Antibody Fv edits against a DUF5615 family PIN-like protein from Rhodothermales

Target sequence: MRLLVDQNVPRAVVTALREDGHDVTWAQTSHPGDPDDVLLEAAQTDDRVVITFDTDFGTLAFEEGHPASSGIILFRLTLTSPSRVAEIVRDALRSRDDWEGQFSVVDDHQIRMRPLPGT

Starting Fv: VH: QVQLQQSGPGLVKPSQTLSLTCGISGDSVSSTSVAWNWLRQSPSRGLEWLGRTQYKYGWQNDYAVSMKSRITINPDTSRNQFSLQLNSVTPEDTAVYYCARARPYPGYGGFYAFDVWGRGTLVTVSS VL: QSVLTQPPSASGTPGQRVTISCSGSSSDTVFEGFNWYQQVPGKPPKLLIYYNDQRASGVSDRFSGSKSGTSASLAISGLQSEDEADYYCEAGEVLNFVEVFGGGTKLTVL

The two are predicted to dock like this:
């Protein structure tokens, strides 16, 4: 998949996703210090699904009307190690392929999806 | 045109399970573009959303936070219907129960509204 | 979980304009667009407005909706006796995948 990974996501996640053959842009290296609305715009321009821990992307898409049809995946995980987070993110992306156009919330137990505005 | 037909008992004893069924005509319970919901209404609590079932990449169920421990909603594709089971009922569960379809409107794919409603079923929880 | 607050009652005379408010509770909440329903006694709710300001099919242009932040408003112009009903606002909580209804507003046409 083509992905934009938010800056506060651990390097272990980025490494694991690249090992699985995903095309990953990491905001920590490509967009240092950029706010979430700039990241969302960059992801939209490059047809990349956003991977984040930050609920603000939901606000941008649903309340503030920012284009987000590329997709957003929000991980809401119980506190755990970076390597365990990488395993969870890797496994989620392997389990299904319908992430584009969806606002997805992945927690420790389930994946829930809702269509993004404009989809 | 889509219509929803509700059925189930109108009287349930405390501690038992409330069980209702909603039949669908003019649409499919497995349609990937809609969600199938249960709601209820009482004078003390007003209109409350209870939960839904939706077919996407498999069945996705979402439940009101206050109901998660007691509620189950099940689709039945062979009969084109969906059911509500609410366990361990008390008199506070006395209400008119509705089933409803939620769908996005054209151009508003992320926003759902309840556009088709059943007639309602009064369920009284009393000994 | 979020709360949508409506005034419990509203009133107007025929021909006037009435507005019913719907206020969200918290800045931590991400709501989908707001919907409005009319309920005549003895009947199920009927969709009036979806996605803040869009009228459902067959709904009079006397009904209009608007949104500002986490608050929504339903306006009824040219008030008529058949507008006497209960009105509910509703929105989805995006992060929790739940739906929230306001407490309802009883509109009386004097």
């Amino acid at each position: 998949m083509r992905l934009l990974v938010d800056q506060n996501v651990p390097r272990a996640v980025v490494t694991a996703l690249r090992e699985d053959g995903h095309d990953v842009t990491w905001a920590q290296t490509s967009h240092p210090g950029d706010p979430d609305d700039v990241l969302l715009e960059a992801a939209q321009t490059d047809d990349r699904v956003v991977i984040t821990f930050d609920t603000d992307f939901g606000t941008l898409a649903f309340e503030e009307g920012h284009p987000a049809s590329s997709g957003i995946i929000l991980f809401r995980l119980t506190l755990t190690s970076p390597s365990r987070v990488a395993e969870i993110v890797r496994d989620a992306l392997r389990s299904r392929d319908d992430w584009e156009g969806q606002f997805s919330v992945v927690d420790d137990h389930q994946i829930r999806m809702r269509p993004l505005p404009g989809t | 045109q889509v219509q929803l037909q509700q059925s189930g008992p109108g009287l349930v004893k405390p501690s038992q399970t409330l069980s209702l069924t909603c039949g669908i005509s003019g649409d499919s319970v497995s349609s990937t573009s809609v969600a199938w919901n249960w709601l209820r209404q009482s004078p003390s609590r007003g209109l409350e959303w209870l939960g839904r079932t939706q077919y996407k990449y498999g069945w996705q169920n979402d439940y009101a936070v206050s109901m998660k421990s007691r509620i189950t909603i099940n689709p039945d594709t062979s009969r084109n219907q969906f059911s509500l089971q609410l366990n361990s009922v008390t008199p506070e569960d006395t209400a008119v129960y509705y089933c409803a379809r939620a769908r996005p409107y054209p151009g508003y794919g992320g926003f759902y509204a309840f556009d088709v409603w059943g007639r309602g079923t009064l369920v009284t929880v009393s000994s | 979980q979020s709360v949508l607050t409506q005034p419990p009652s509203a009133s107007g005379t025929p021909g006037q304009r009435v507005t019913i408010s719907c206020s969200g509770s918290s800045s931590d909440t991400v709501f989908e667009g707001f919907n409005w329903y009319q309920q005549v006694p003895g009947k199920p709710p009927k969709l009036l407005i979806y996605y803040n300001d869009q009228r459902a099919s067959g709904v009079s242009d006397r009904f209009s909706g608007s949104k500002s932040g986490t608050s929504a408003s339903l306006a009824i112009s040219g008030l008529q006796s058949e507008d006497e009903a209960d009105y509910y606002c509703e929105a989805g909580e995006v992060l929790n995948f739940v739906e929230v209804f306001g407490g309802g507003t009883k509109l009386t046409v004097l």

The site spans a helical patch (Thr55 to Glu63), a strand surface (including Phe103, Val105 and Arg112 to Pro115) and neighbouring loops. Binder residues are marked HC or LC for heavy or light chain and numbered sequentially along each, rather than by an antibody scheme; unmarked residues are the target's. At the start, the LC loops cover the helical patch and strands, HC Asp62 forms a salt bridge with Arg112, and LC Glu32 and LC Glu99 pair with Arg114. All structures and outcomes here are model predictions, and experiments might show something different.

1. LC F31L edits a CDR-L1 residue whose backbone hydrogen-bonds to Glu63. Following this edit, the target is predicted to be bound better than by the parent sequence, and the edit is carried forward. LC Leu31 keeps the same bond, which needs no aromatic ring. The contacts do not explain the gain.

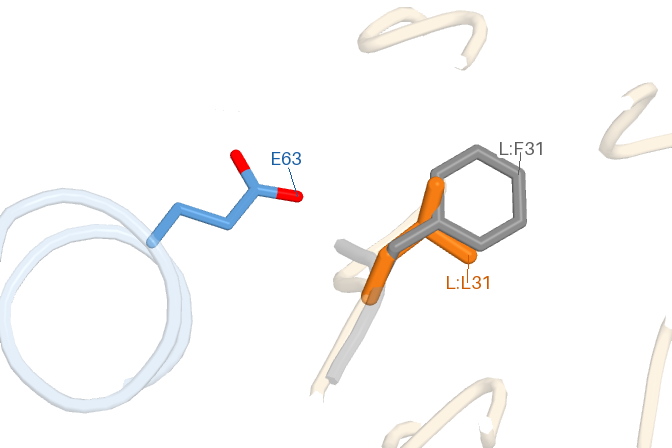
LC F31L beside target Glu63, with the old side chain gray, the new one orange and the target blue. Each close-up shows one of several predicted models, with close polar atoms joined by dashes; the description keeps to bonds found in a majority of the models.

2. LC F97M replaces the CDR-L3 ring lying against Val105, Arg112, Met113 and Arg114. The predicted call is no real difference, so the parent sequence stays. Methionine reaches the same four residues, suggesting that a sizeable, flexible nonpolar side chain can stand in for the ring.

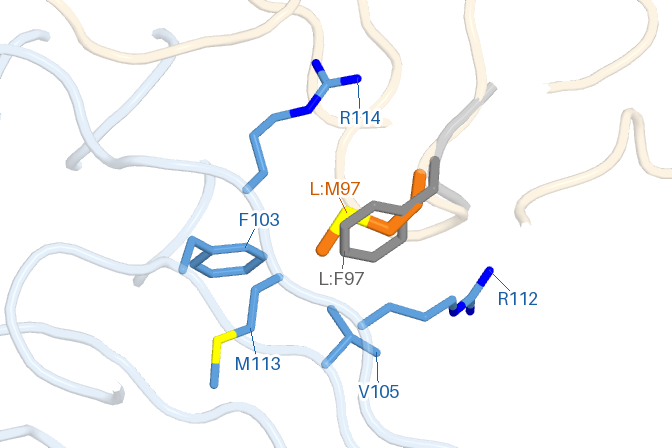
LC F97M with target Phe103, Val105 and Arg112 to Arg114.

3. HC G109I adds a branched side chain in CDR-H3, where glycine only grazes Pro115, Leu116 and Gly118. Carrying it, the binder forms a modelled interaction far weaker than that of the parent sequence, and the edit is dropped. Isoleucine merely brushes Pro115. Branching next to the backbone may strain the loop while adding almost no packing.

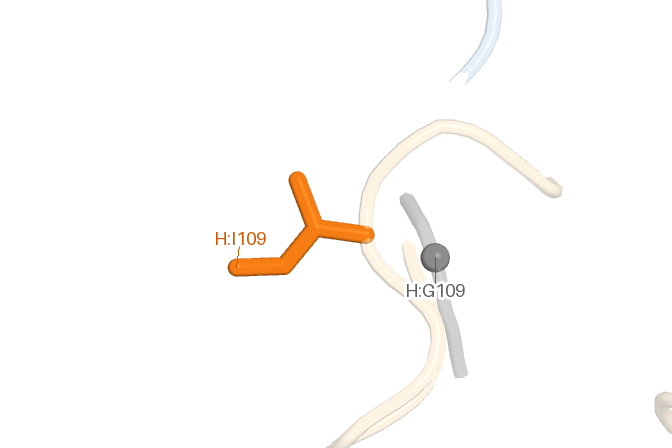
HC G109I, with no target residue close enough to be drawn.

4. HC Q60W enlarges a CDR-H2 residue in light contact with Ile111 and Arg112. Following this edit, the binder is expected to bind far less tightly, and the parent sequence stands. Tryptophan only skims Arg112, and HC Tyr57 loses its packing against Asp98. The bulky ring probably finds no pocket at this polar edge.

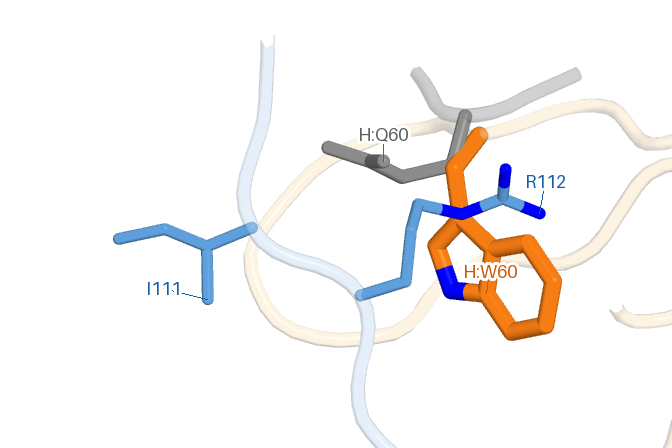
HC Q60W with target Ile111 and Arg112.

5. LC F97G removes the side chain that covers Val105 and Arg112 to Arg114. The target is predicted to be bound far worse than by the parent sequence, which is retained. The variant has no reliable pose, so its contacts cannot be described. Lost nonpolar packing, perhaps with a looser loop, is the likely cause.

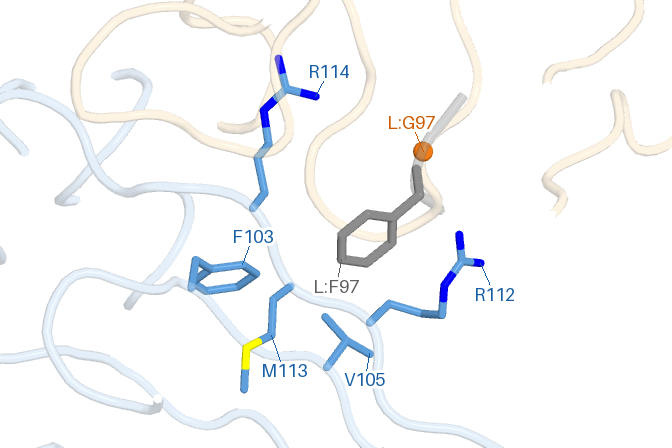
LC F97G with target Phe103, Val105 and Arg112 to Arg114.

6. LC L31K and LC F97E place charges at the leucine whose backbone bonds to Glu63 and at the phenylalanine on the strands. The computed call is far worse, and neither edit is kept. No dependable pose emerges. Glutamate plausibly suits the nonpolar contact poorly despite the nearby arginines, but its effect cannot be separated from the lysine's.

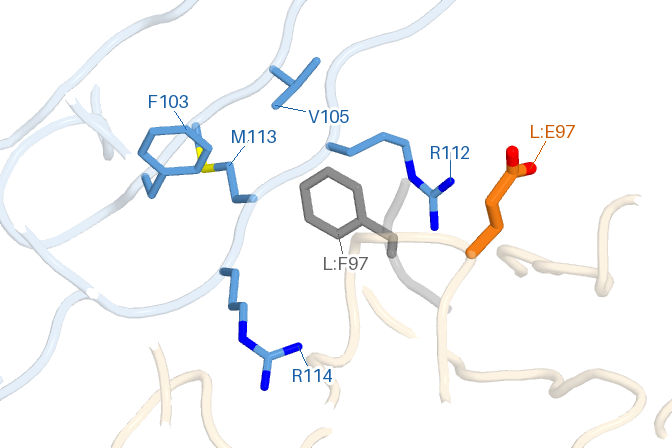
LC F97E with target Phe103, Val105 and Arg112 to Arg114.

7. LC L95F puts a ring in place of the CDR-L3 leucine resting against Thr55 and Phe103. With it, the predicted interaction is far weaker than that of the parent sequence, so leucine stays. The binder adopts a different pose, with LC Phe95 against Phe103, Val105 and Arg112 to Arg114, largely the surface that LC Phe97 covers in the parent sequence. The ring may be too large for the leucine's niche.

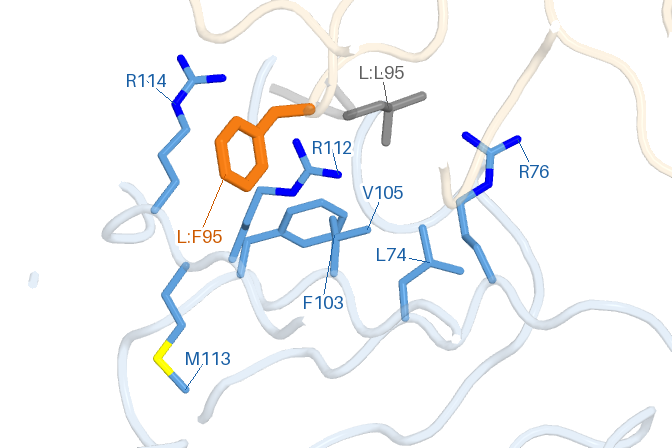
LC L95F with target Leu74, Arg76, Phe103, Val105 and Arg112 to Arg114.

8. HC G109D introduces an acid at the glycine that skirts Pro115, Leu116 and Gly118. The binder is expected to hold the target less tightly, and the edit is set aside. Aspartate hardly reaches Pro115. Elsewhere, HC Gln60 hydrogen-bonds to the Ile111 backbone, the HC Asn61 backbone bonds to Gln110 and HC Phe111 meets Pro115, while HC Tyr57 leaves Asp98. An unpaired acid or reduced loop freedom may outweigh the added contacts.

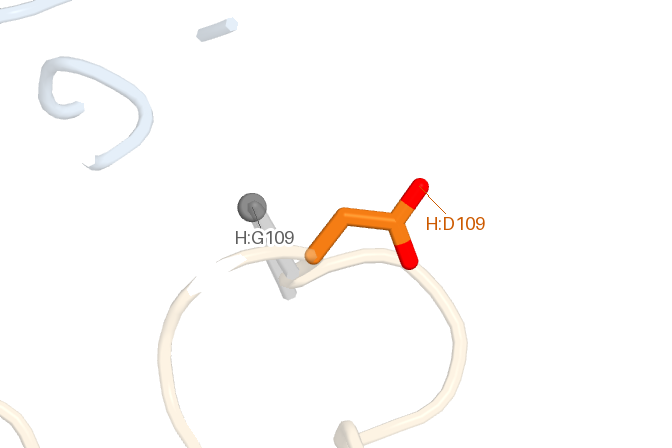
HC G109D, with no target residue near enough to be shown.

9. HC G109K and LC F97Y change both the glycine near Pro115 and the ring on Val105 and Arg112 to Arg114. Following these edits, the target is predicted to be bound about as well as by the parent sequence, which stays. Lysine lightly touches Pro115 and Thr119. Tyrosine lies against both arginines and hydrogen-bonds to the Met113 backbone but gives up Val105, while HC Gln60 gains a bond to Arg112. The edits may each be neutral or may offset one another.

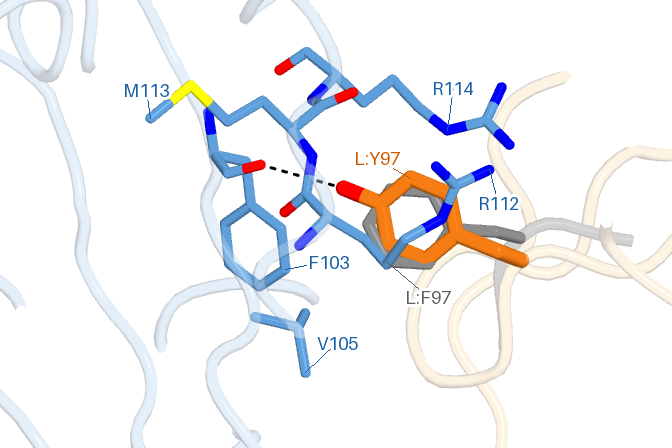
LC F97Y with target Phe103, Val105 and Arg112 to Arg114.

10. LC F97K swaps the ring on Val105 and Arg112 to Arg114 for a long, positively charged side chain. The modelled call is far worse, and the edit is discarded. The variant cannot be placed on the target with confidence. Since the similarly flexible methionine is tolerated, charge is the likely problem, particularly beside two target arginines.

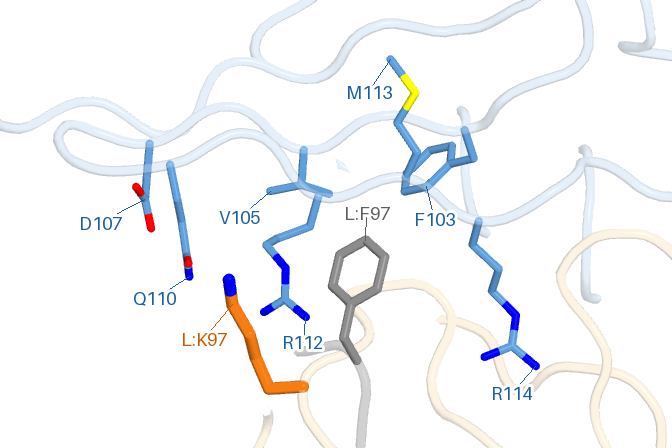
LC F97K with target Phe103, Val105, Asp107, Gln110 and Arg112 to Arg114.

11. LC V94I adds one carbon to a CDR-L3 valine nestled against Phe62, Phe103 and Arg114. Carrying it, the binder forms a weaker computed interaction than the parent sequence does, so valine remains. Isoleucine meets the same three residues and no others, which suggests that valine already fills the space.

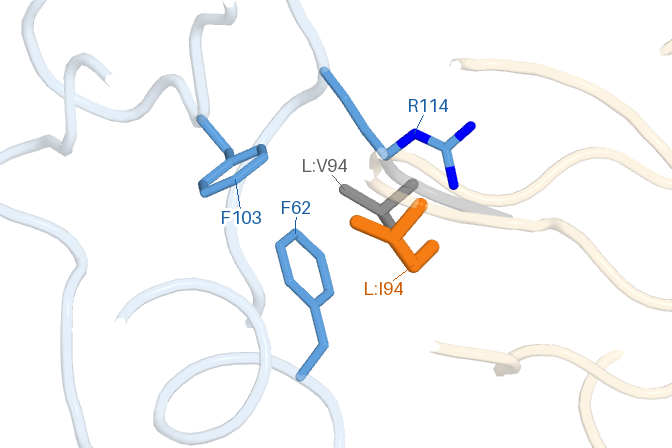
LC V94I with target Phe62, Phe103 and Arg114.

12. LC V30I makes the same substitution in CDR-L1, where valine lies on Gly58, Thr59, Phe62 and Glu63. This variant is predicted to bind more tightly and becomes the parent sequence. Isoleucine keeps those contacts except Phe62, and the LC Val94 backbone gains a hydrogen bond to Arg114, so a small reseating of the light chain may be responsible. HC Tyr57 again leaves Asp98, making that loss alone an unlikely explanation for variants 4 and 8.

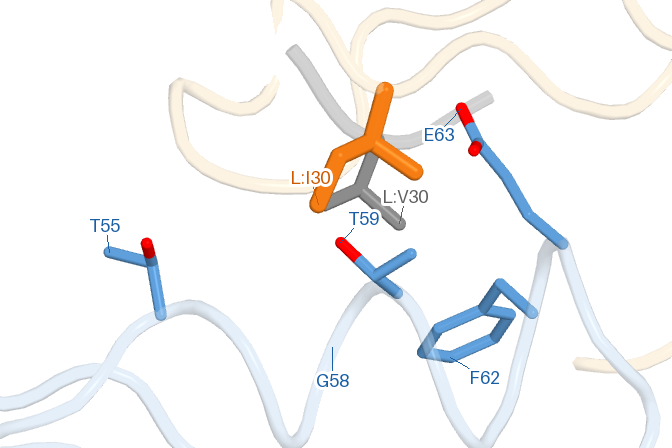
LC V30I with target Thr55, Gly58, Thr59, Phe62 and Glu63.

13. HC G109K and LC E32V replace a glycine just touching Pro115 and a glutamate that by now only brushes Phe62. Following these edits, the target is expected to be bound better than by the parent sequence, and both are carried forward. Lysine settles against Pro115 and valine against Phe62. HC Phe111 and the LC Val94 backbone lose their contacts with Arg114, and LC Asn96 loses a hydrogen bond to Arg76. The new nonpolar packing may outweigh these losses, though neither edit is tested alone.

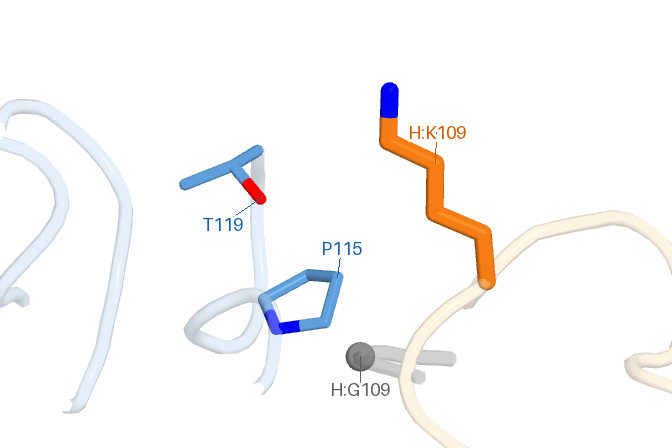
HC G109K with target Pro115 and Thr119.

14. LC L31I exchanges the leucine whose backbone bonds to Glu63 for its isomer. The predicted call is about the same, and leucine is retained. The bond persists, while HC Tyr108 gains packing against Leu116 and HC Lys109 loses it against Pro115. A contact made through the backbone is probably indifferent to this change in branching.

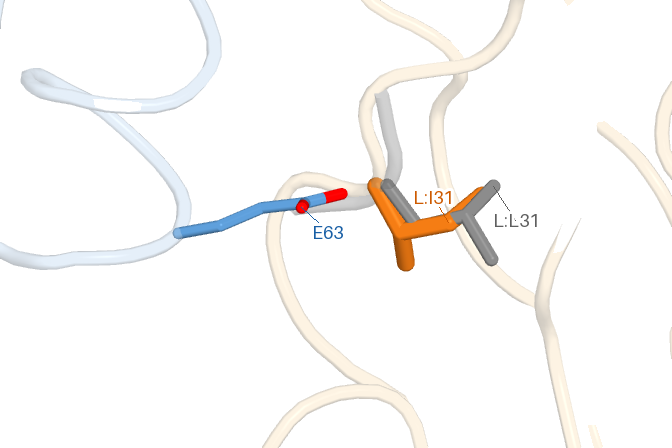
LC L31I with target Glu63.

15. HC G110V adds a side chain to a CDR-H3 glycine in faint contact with Arg114 and Pro115. With it, the modelled interaction is far weaker than that of the parent sequence, and glycine stays. HC Val110 rests on Pro115 and its backbone hydrogen-bonds to Arg114, but HC Lys109 loses its packing. These contacts do not explain so large a drop; the loop may need a backbone shape that glycine adopts more easily.

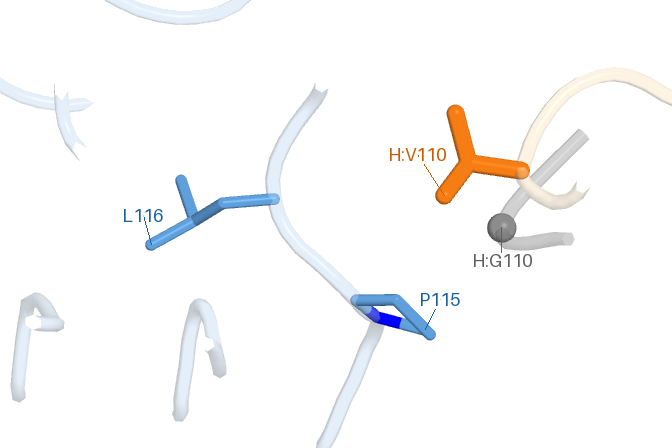
HC G110V with target Pro115 and Leu116.

16. LC F97W enlarges the ring covering Val105 and Arg112 to Arg114. Following this edit, the binder is predicted to bind less tightly, and the parent sequence stands. Tryptophan keeps Arg112 to Arg114 but misses Val105, and LC Leu95 comes away from Phe103. New contacts join HC Tyr108 to Leu116, LC Ile30 to Phe62 and LC Thr70 to Glu63. The larger ring seems to shift the interface at the expense of its central packing.

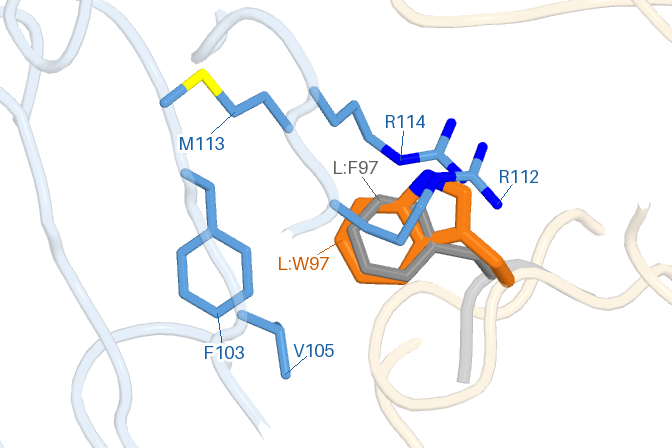
LC F97W with target Phe103, Val105 and Arg112 to Arg114.

The best design overall is variant 13, carrying LC V30I, LC F31L, LC E32V and HC G109K. It is predicted to bind far better than the starting Fv, and its interface is modelled with confidence.

Final Fv: VH: QVQLQQSGPGLVKPSQTLSLTCGISGDSVSSTSVAWNWLRQSPSRGLEWLGRTQYKYGWQNDYAVSMKSRITINPDTSRNQFSLQLNSVTPEDTAVYYCARARPYPGYKGFYAFDVWGRGTLVTVSS VL: QSVLTQPPSASGTPGQRVTISCSGSSSDTILVGFNWYQQVPGKPPKLLIYYNDQRASGVSDRFSGSKSGTSASLAISGLQSEDEADYYCEAGEVLNFVEVFGGGTKLTVL

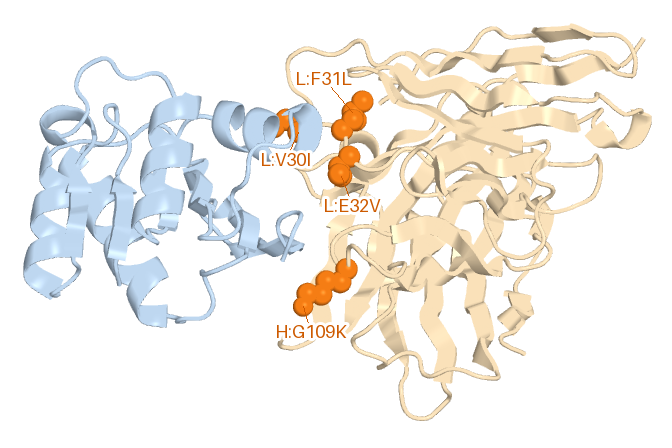
The final complex, with the target pale blue, the binder pale orange and side chains that differ from the start as orange spheres.

The predictions favor a closely fitted, nonpolar light-chain surface. In CDR-L3, that means valine at LC 94 against Phe62 and Phe103, leucine at LC 95 against Thr55, Arg76 and Phe103, and phenylalanine or methionine at LC 97 across Val105 and Arg112 to Arg114. On the helical patch, they favor isoleucine at LC 30 and leucine or isoleucine at LC 31, whose backbone bonds to Glu63. Valine at LC 32 on Phe62 and lysine at HC 109 on Pro115 are favored as a pair.

The heavy chain supplies polar contacts in the final model: HC Gln60 and HC Asp62 engage Arg112, and HC Tyr108 bonds to the Pro115 backbone while lying against Pro117. Of these three, only HC Gln60 is tested by an edit. The predictions argue against extra bulk at LC 94 and LC 95, glycine, tryptophan or charge at LC 97, tryptophan at HC 60, isoleucine or aspartate at HC 109, and valine in place of HC Gly110.